Biochemist: Which surface of the acetyltransferase YpeA does this minibinder cover?

The target sequence is MKIRPFETRDTDEVIMLWEACALTRPWNNPALDIQRKSALDDDLFLVGEKDGMIAGTVMAGYEGHRGWINYLAVAPSARHCGLGKQLMINVEARLLELGCPKINLQIRHGNDAVIAFYEAIGFSTDACVSMGKRLIPDA

The starting binder is GKERFVFAVDKNGNVTQVGSSPSAAKGYDSIVIDLDPEDEGRVRLVYRAAGGDEDDAIPADVELSPARQERLKKRLLQLARIFLQFVKASQ

Structural biologist: Mostly one target helix, from K85 to E97, where hydrophobic I89, A93 and L96 lie among polar and charged neighbors. The binder covers it with strand 5 and helix 1. All structures here, and all gains, losses or ties in binding, are computed rather than measured.

Biochemist: What does R75N/I82Y in binder helix 1 do?

Structural biologist: Predicted binding is greatly reduced. Originally, R75 lies against target L96 and hydrogen-bonds to its backbone, while I82 touches target E92. The variant cannot be placed reliably, so its contacts are unknown. Asparagine may be too short, or tyrosine too bulky.

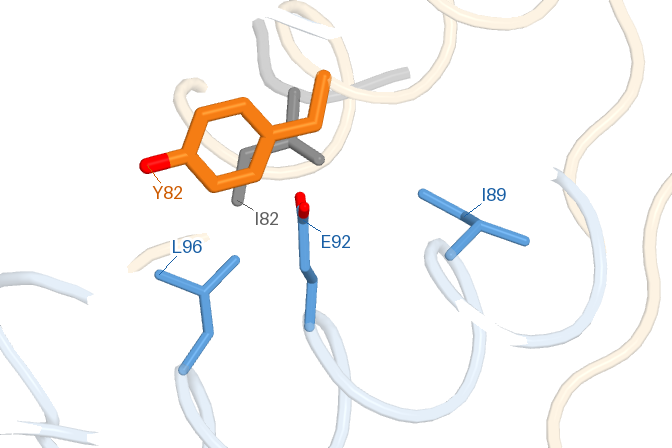
I82Y is shown with the old side chain gray, the new one orange, and target I89, E92 and L96 blue. In every panel, a dashed line is a polar contact in that particular model; some don't hold up in repeat predictions, and the text doesn't count them.

Biochemist: And L64W/F86W?

Structural biologist: It is computed to be strongly unfavorable. Loop residue L64 rests on target R94, and F86 in helix 1 nestles among target K85, M88, I89, E92 and I121. No dependable arrangement emerges with the tryptophans, perhaps because one or both lack room.

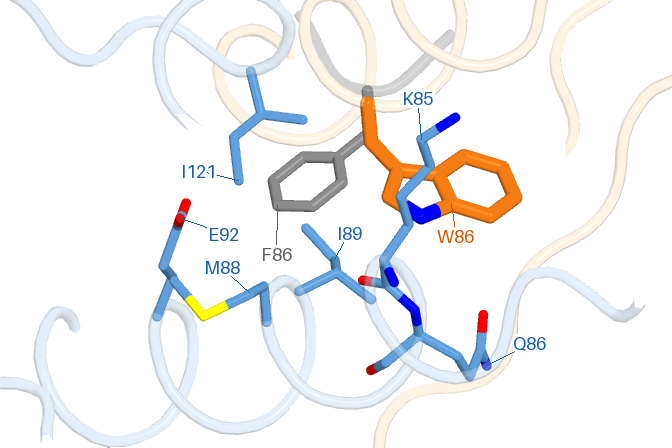
F86W is shown with target K85, M88, I89, E92 and I121.

Biochemist: How does D61V/R75V fare?

Structural biologist: Predicted binding drops sharply. D61 in strand 5 normally makes a backbone hydrogen bond to target N90, and R75 bonds to target L96. The variant's placement is uncertain, but valine lacks arginine's reach and side-chain hydrogen bonding, which may matter.

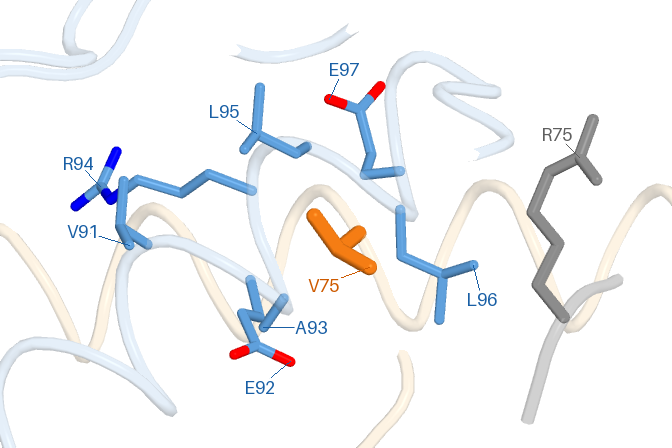
R75V is laid onto the earlier design's pose, beside target residues V91 to E97.

Biochemist: What about L72K/F86M?

Structural biologist: This is computed to be very unfavorable too. L72 in helix 1 contacts target L96 and E97, and F86 covers the patch around target I89. Adding charge beside a leucine or removing the ring could each hurt, though there is no trustworthy new structure to consult.

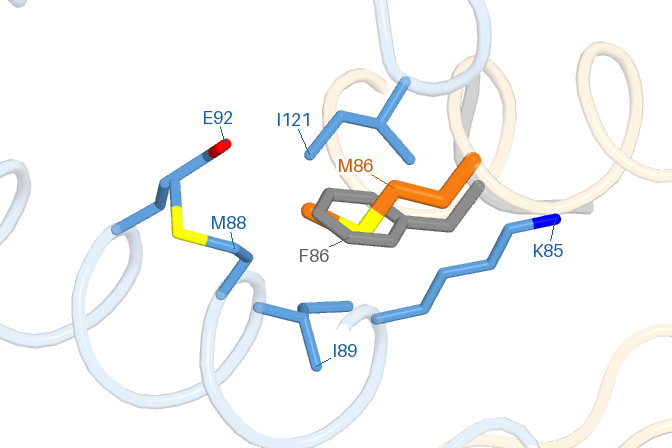
F86M appears among target K85, M88, I89, E92 and I121.

Biochemist: And R48K/A50L?

Structural biologist: Predicted binding is improved, and this becomes the running best. Neither position 48 in strand 4 nor position 50 in a loop touches the target consistently, before or after, so contacts don't explain the gain.

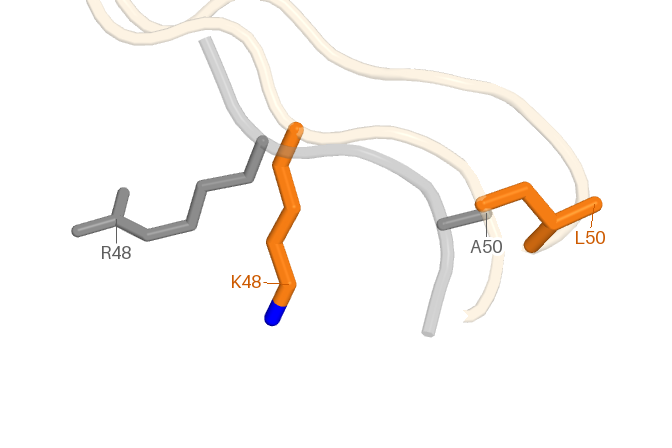
R48K and A50L are shown, with no target residue near enough to draw.

Biochemist: On that background, what does R71Q/F83W in helix 1 do?

Structural biologist: It greatly reduces predicted binding. Q71 still touches target E97 but loses arginine's salt bridge. W83 settles against target I89, which F83 only grazes, and binder L45 and R68 gain contacts with target I89 and R94 respectively. The lost charge pair may outweigh these, or tryptophan may fit poorly.

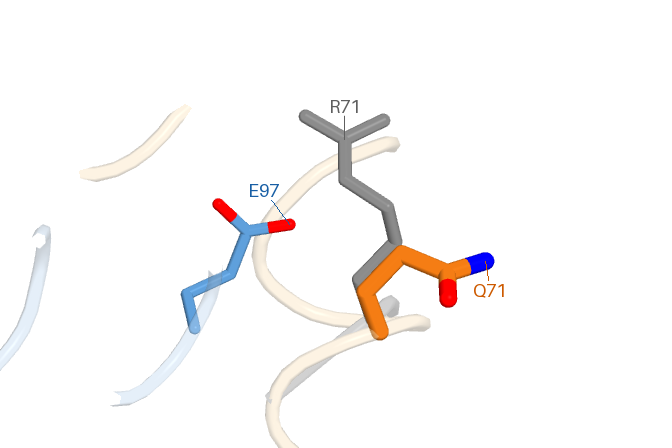
R71Q is shown beside target E97.

Biochemist: What happens with Q78P/F86M?

Structural biologist: Predicted binding is much reduced. P78 keeps glutamine's contact with target L96, but proline probably distorts helix 1. M86 loses the ring's contacts with target K85 and E92. Elsewhere, binder E63's backbone bond to target N90 is among the losses.

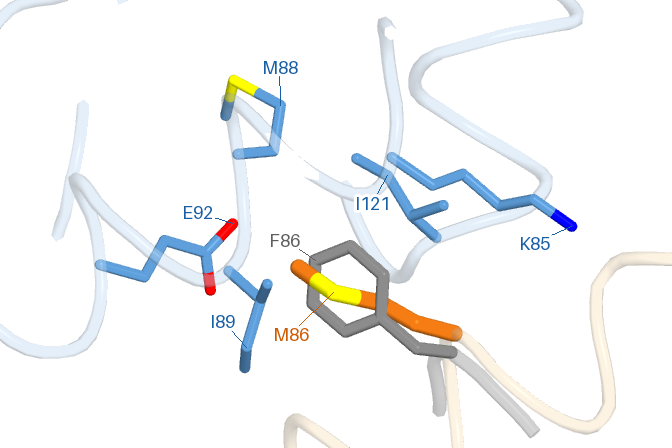
F86M is drawn against target K85, M88, I89, E92 and I121.

Biochemist: How about E63Y/P66A?

Structural biologist: That is computed to be favorable, and both substitutions carry forward. Y63 in strand 5 keeps the backbone bonds to target N90 and R94 and adds packing against target I3, a plausible partner for an aromatic ring. Position 66 in helix 1 has no lasting contact either way, though alanine could contribute indirectly.

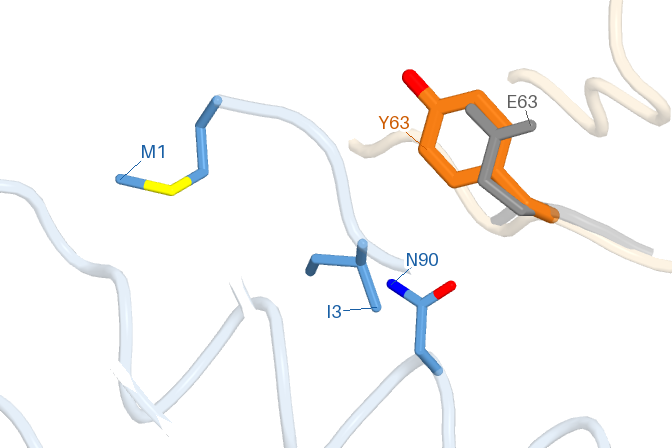
E63Y is shown with target M1, I3 and N90.

Biochemist: And E54D/Q78E?

Structural biologist: Predicted binding is essentially unchanged, so the running best stands. Loop position 54 makes no stable contact in either form, and E78 leans on target L96 as Q78 does, presumably because their shapes are similar.

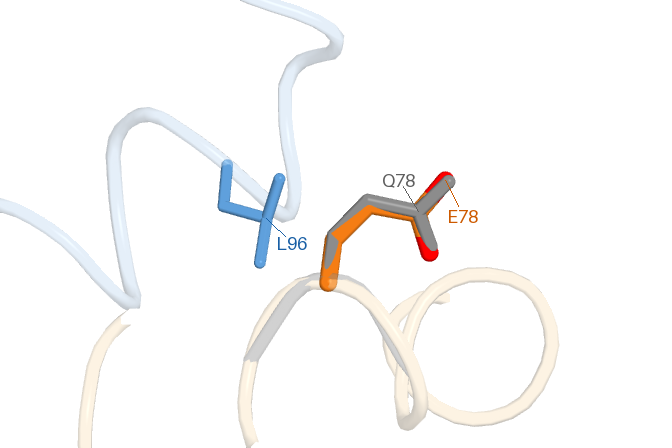
Q78E appears next to target L96.

Biochemist: What comes of R75H/F86E?

Structural biologist: A large reduction in predicted binding. H75 retains both the packing and the hydrogen bond with target L96. E86 keeps target I89 and I121 but loses K85 and M88, and brings its negative charge near target E92. Repulsion and poorer hydrophobic coverage are likely causes.

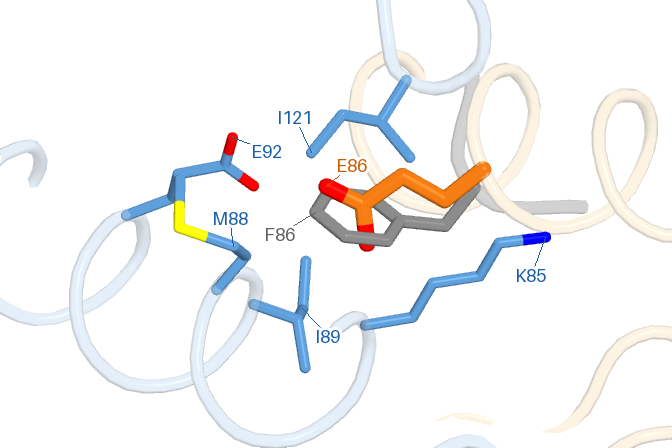
F86E is shown among target K85, M88, I89, E92 and I121.

Biochemist: And Y63V/F83L?

Structural biologist: The pair is computed to be highly unfavorable. V63 preserves the backbone bonds but no longer reaches target I3, and L83 only brushes target I89, where F83 sits firmly in the running best. Either smaller side chain may leave hydrophobic surface uncovered.

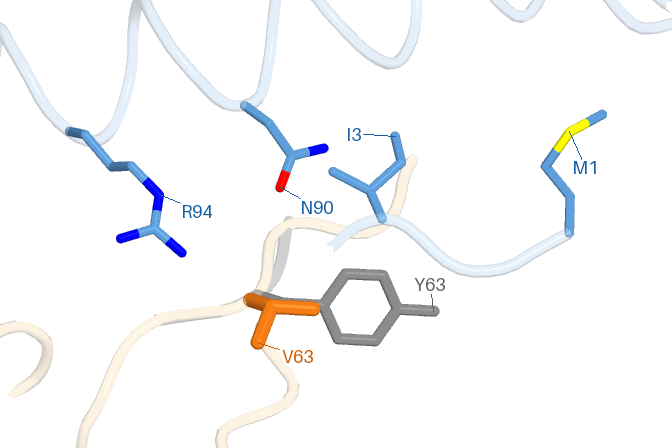
Y63V is drawn with target M1, I3, N90 and R94.

Biochemist: What does A60I/V62I in strand 5 do?

Structural biologist: Predicted binding is reduced. I60 engages target I89 more fully than alanine, and I62 keeps valine's contacts with target I89, N90 and A93. However, binder L79 loses target A93, and binder I82 loses target E92. Extra bulk on the strand may nudge helix 1 away.

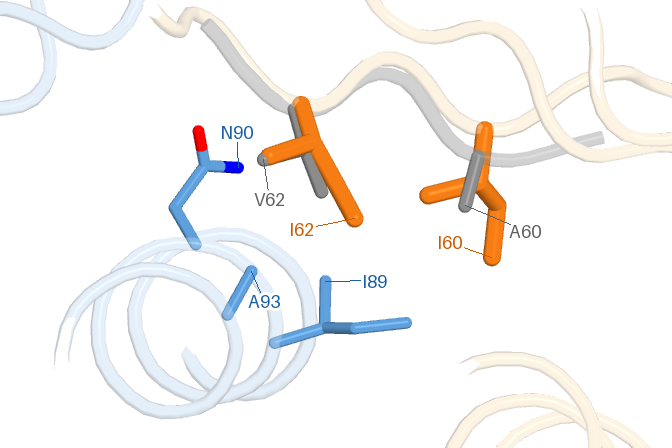
V62I and A60I are shown with target I89, N90 and A93.

Biochemist: How does L79I/F86T compare?

Structural biologist: Predicted binding falls steeply. I79 in helix 1 still meets target A93 and L96, whereas T86 retains only target K85 of phenylalanine's partners. Threonine seems too small to cover that patch.

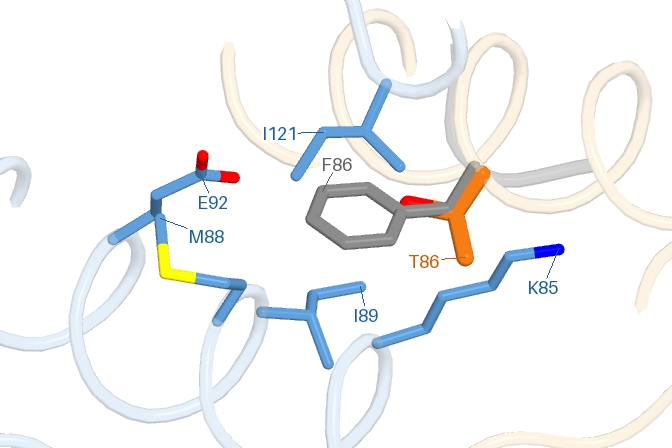
F86T appears with target K85, M88, I89, E92 and I121.

Biochemist: And V62W/R71K?

Structural biologist: It is computed to be strongly unfavorable. V62 fits against target I89, N90 and A93, where tryptophan may be too large. Lysine keeps R71's charge but might pair differently with target E97. Without a reliable placement, both ideas remain conjecture.

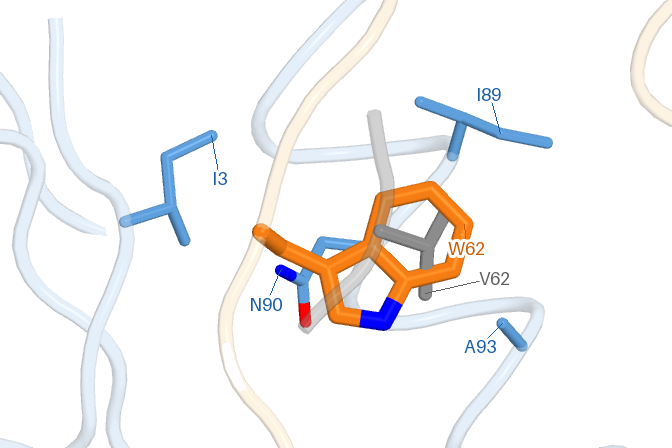
V62W is shown with target I3, I89, N90 and A93.

Biochemist: What about P59T/A60Y in strand 5?

Structural biologist: It improves predicted binding, and both substitutions join the running best. Where A60 scarcely reaches target I89, Y60 spreads across target K85, Q86 and I89, and binder L45 also gains contact with I89. That broader coverage probably helps, although T59, which like proline makes no persistent contact, may suit the strand better.

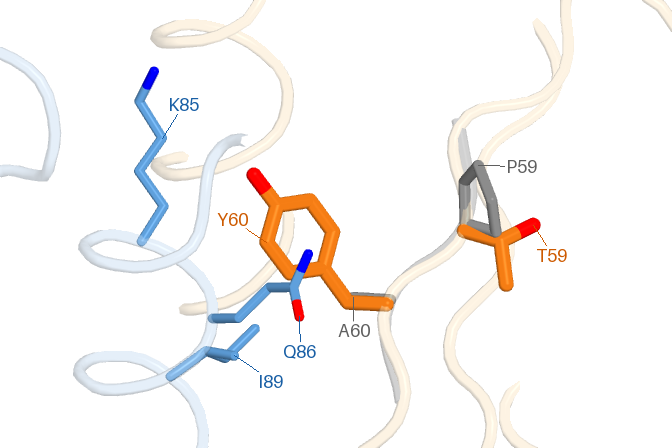
A60Y and P59T are drawn with target K85, Q86 and I89.

Biochemist: From there, what does Y63E/R75H do?

Structural biologist: Predicted binding is reduced. E63 keeps the backbone bonds but gives up target I3, and H75 touches target L96 without arginine's hydrogen bond here. Binder E40 also loses its salt bridge to target K2. This fits a useful tyrosine at 63, without isolating it.

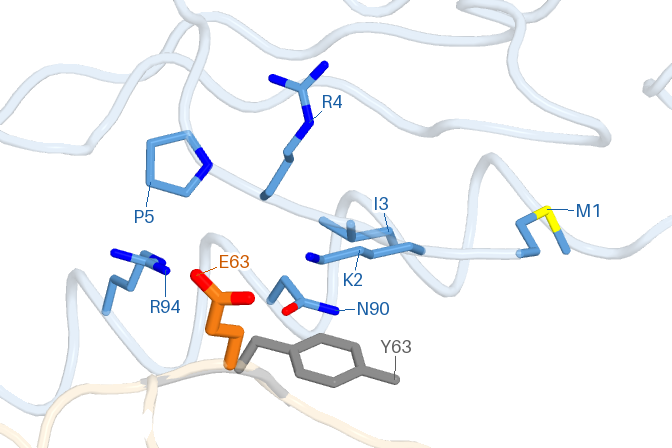
Y63E is shown with target M1 to P5, N90 and R94.

Biochemist: And Q85T/F86M in helix 1?

Structural biologist: That variant is computed to be unfavorable. T85 rests on target I121, which glutamine only skims. M86 adds a backbone bond to target K85 and keeps most of the ring's partners, but loses target E92. Binder R75's bond to target L96 and L79's packing there also vanish, suggesting a shifted helix.

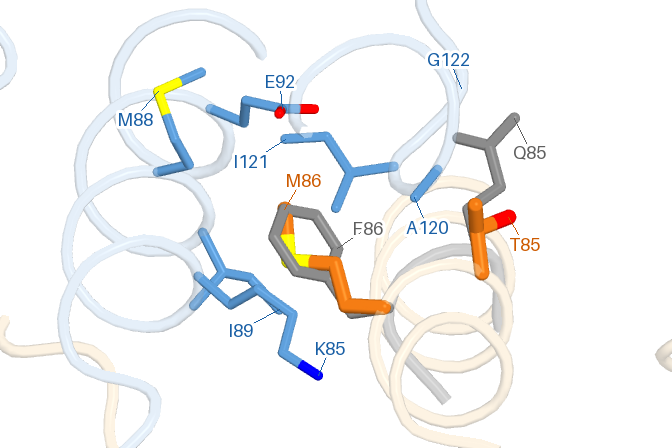
F86M and Q85T appear with target K85, M88, I89, E92 and A120 to G122.

Biochemist: How does Y60K/Q78H fare?

Structural biologist: Predicted binding is greatly reduced. H78 maintains the contact with target L96, while K60 keeps target I89 but loses K85 and Q86. Lysine probably covers that surface less well than a ring, and target K85 may repel it.

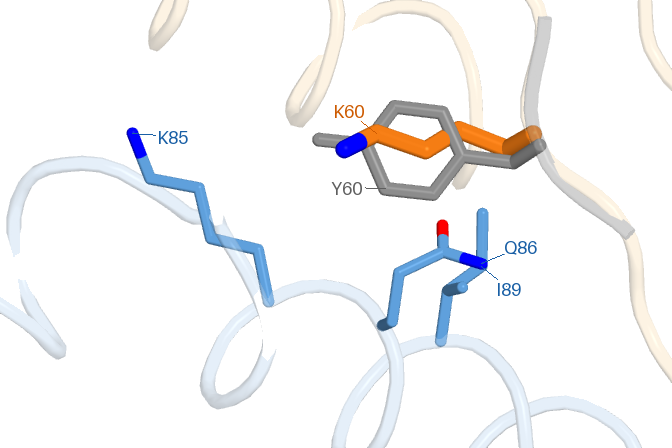
Y60K is shown beside target K85, Q86 and I89.

Biochemist: Which design is best overall?

Structural biologist: The one carrying R48K/A50L/P59T/A60Y/E63Y/P66A, with a confidently modelled interface and predicted binding greatly improved over the start.

Its sequence is GKERFVFAVDKNGNVTQVGSSPSAAKGYDSIVIDLDPEDEGRVRLVYKALGGDEDDAITYDVYLSAARQERLKKRLLQLARIFLQFVKASQ

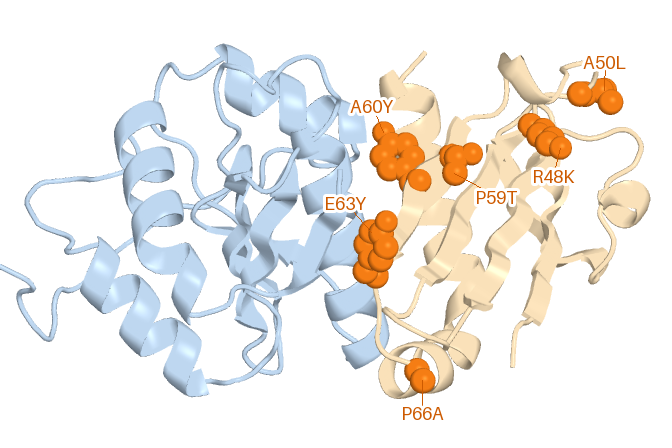
The final complex shows the target in pale blue, the binder in pale orange, and side chains differing from the start as orange spheres.

Biochemist: So what does this target want from a binder?

Structural biologist: Substitutions come in pairs here, so individual preferences are inferred. The predictions favor a strand whose backbone bonds to target N90 and R94, with a compact V62 flanked by aromatic rings: Y60 over target K85, Q86 and I89, and Y63 against target I3.

On the binder helix, they favor F86 in the patch around target M88, I89 and I121, F83 against target I89, and leucines at 72 and 79 beside target L96. Long, positive side chains complete the interface, with R68 and R71 pairing with target E97 and R75 reaching the backbone of target L96. Position 78 appears to accept glutamine or glutamate.

The predictions argue against replacing F86, enlarging V62, removing the rings at 60 and 63, giving up arginine at 71 or 75, and putting proline in the middle of the helix.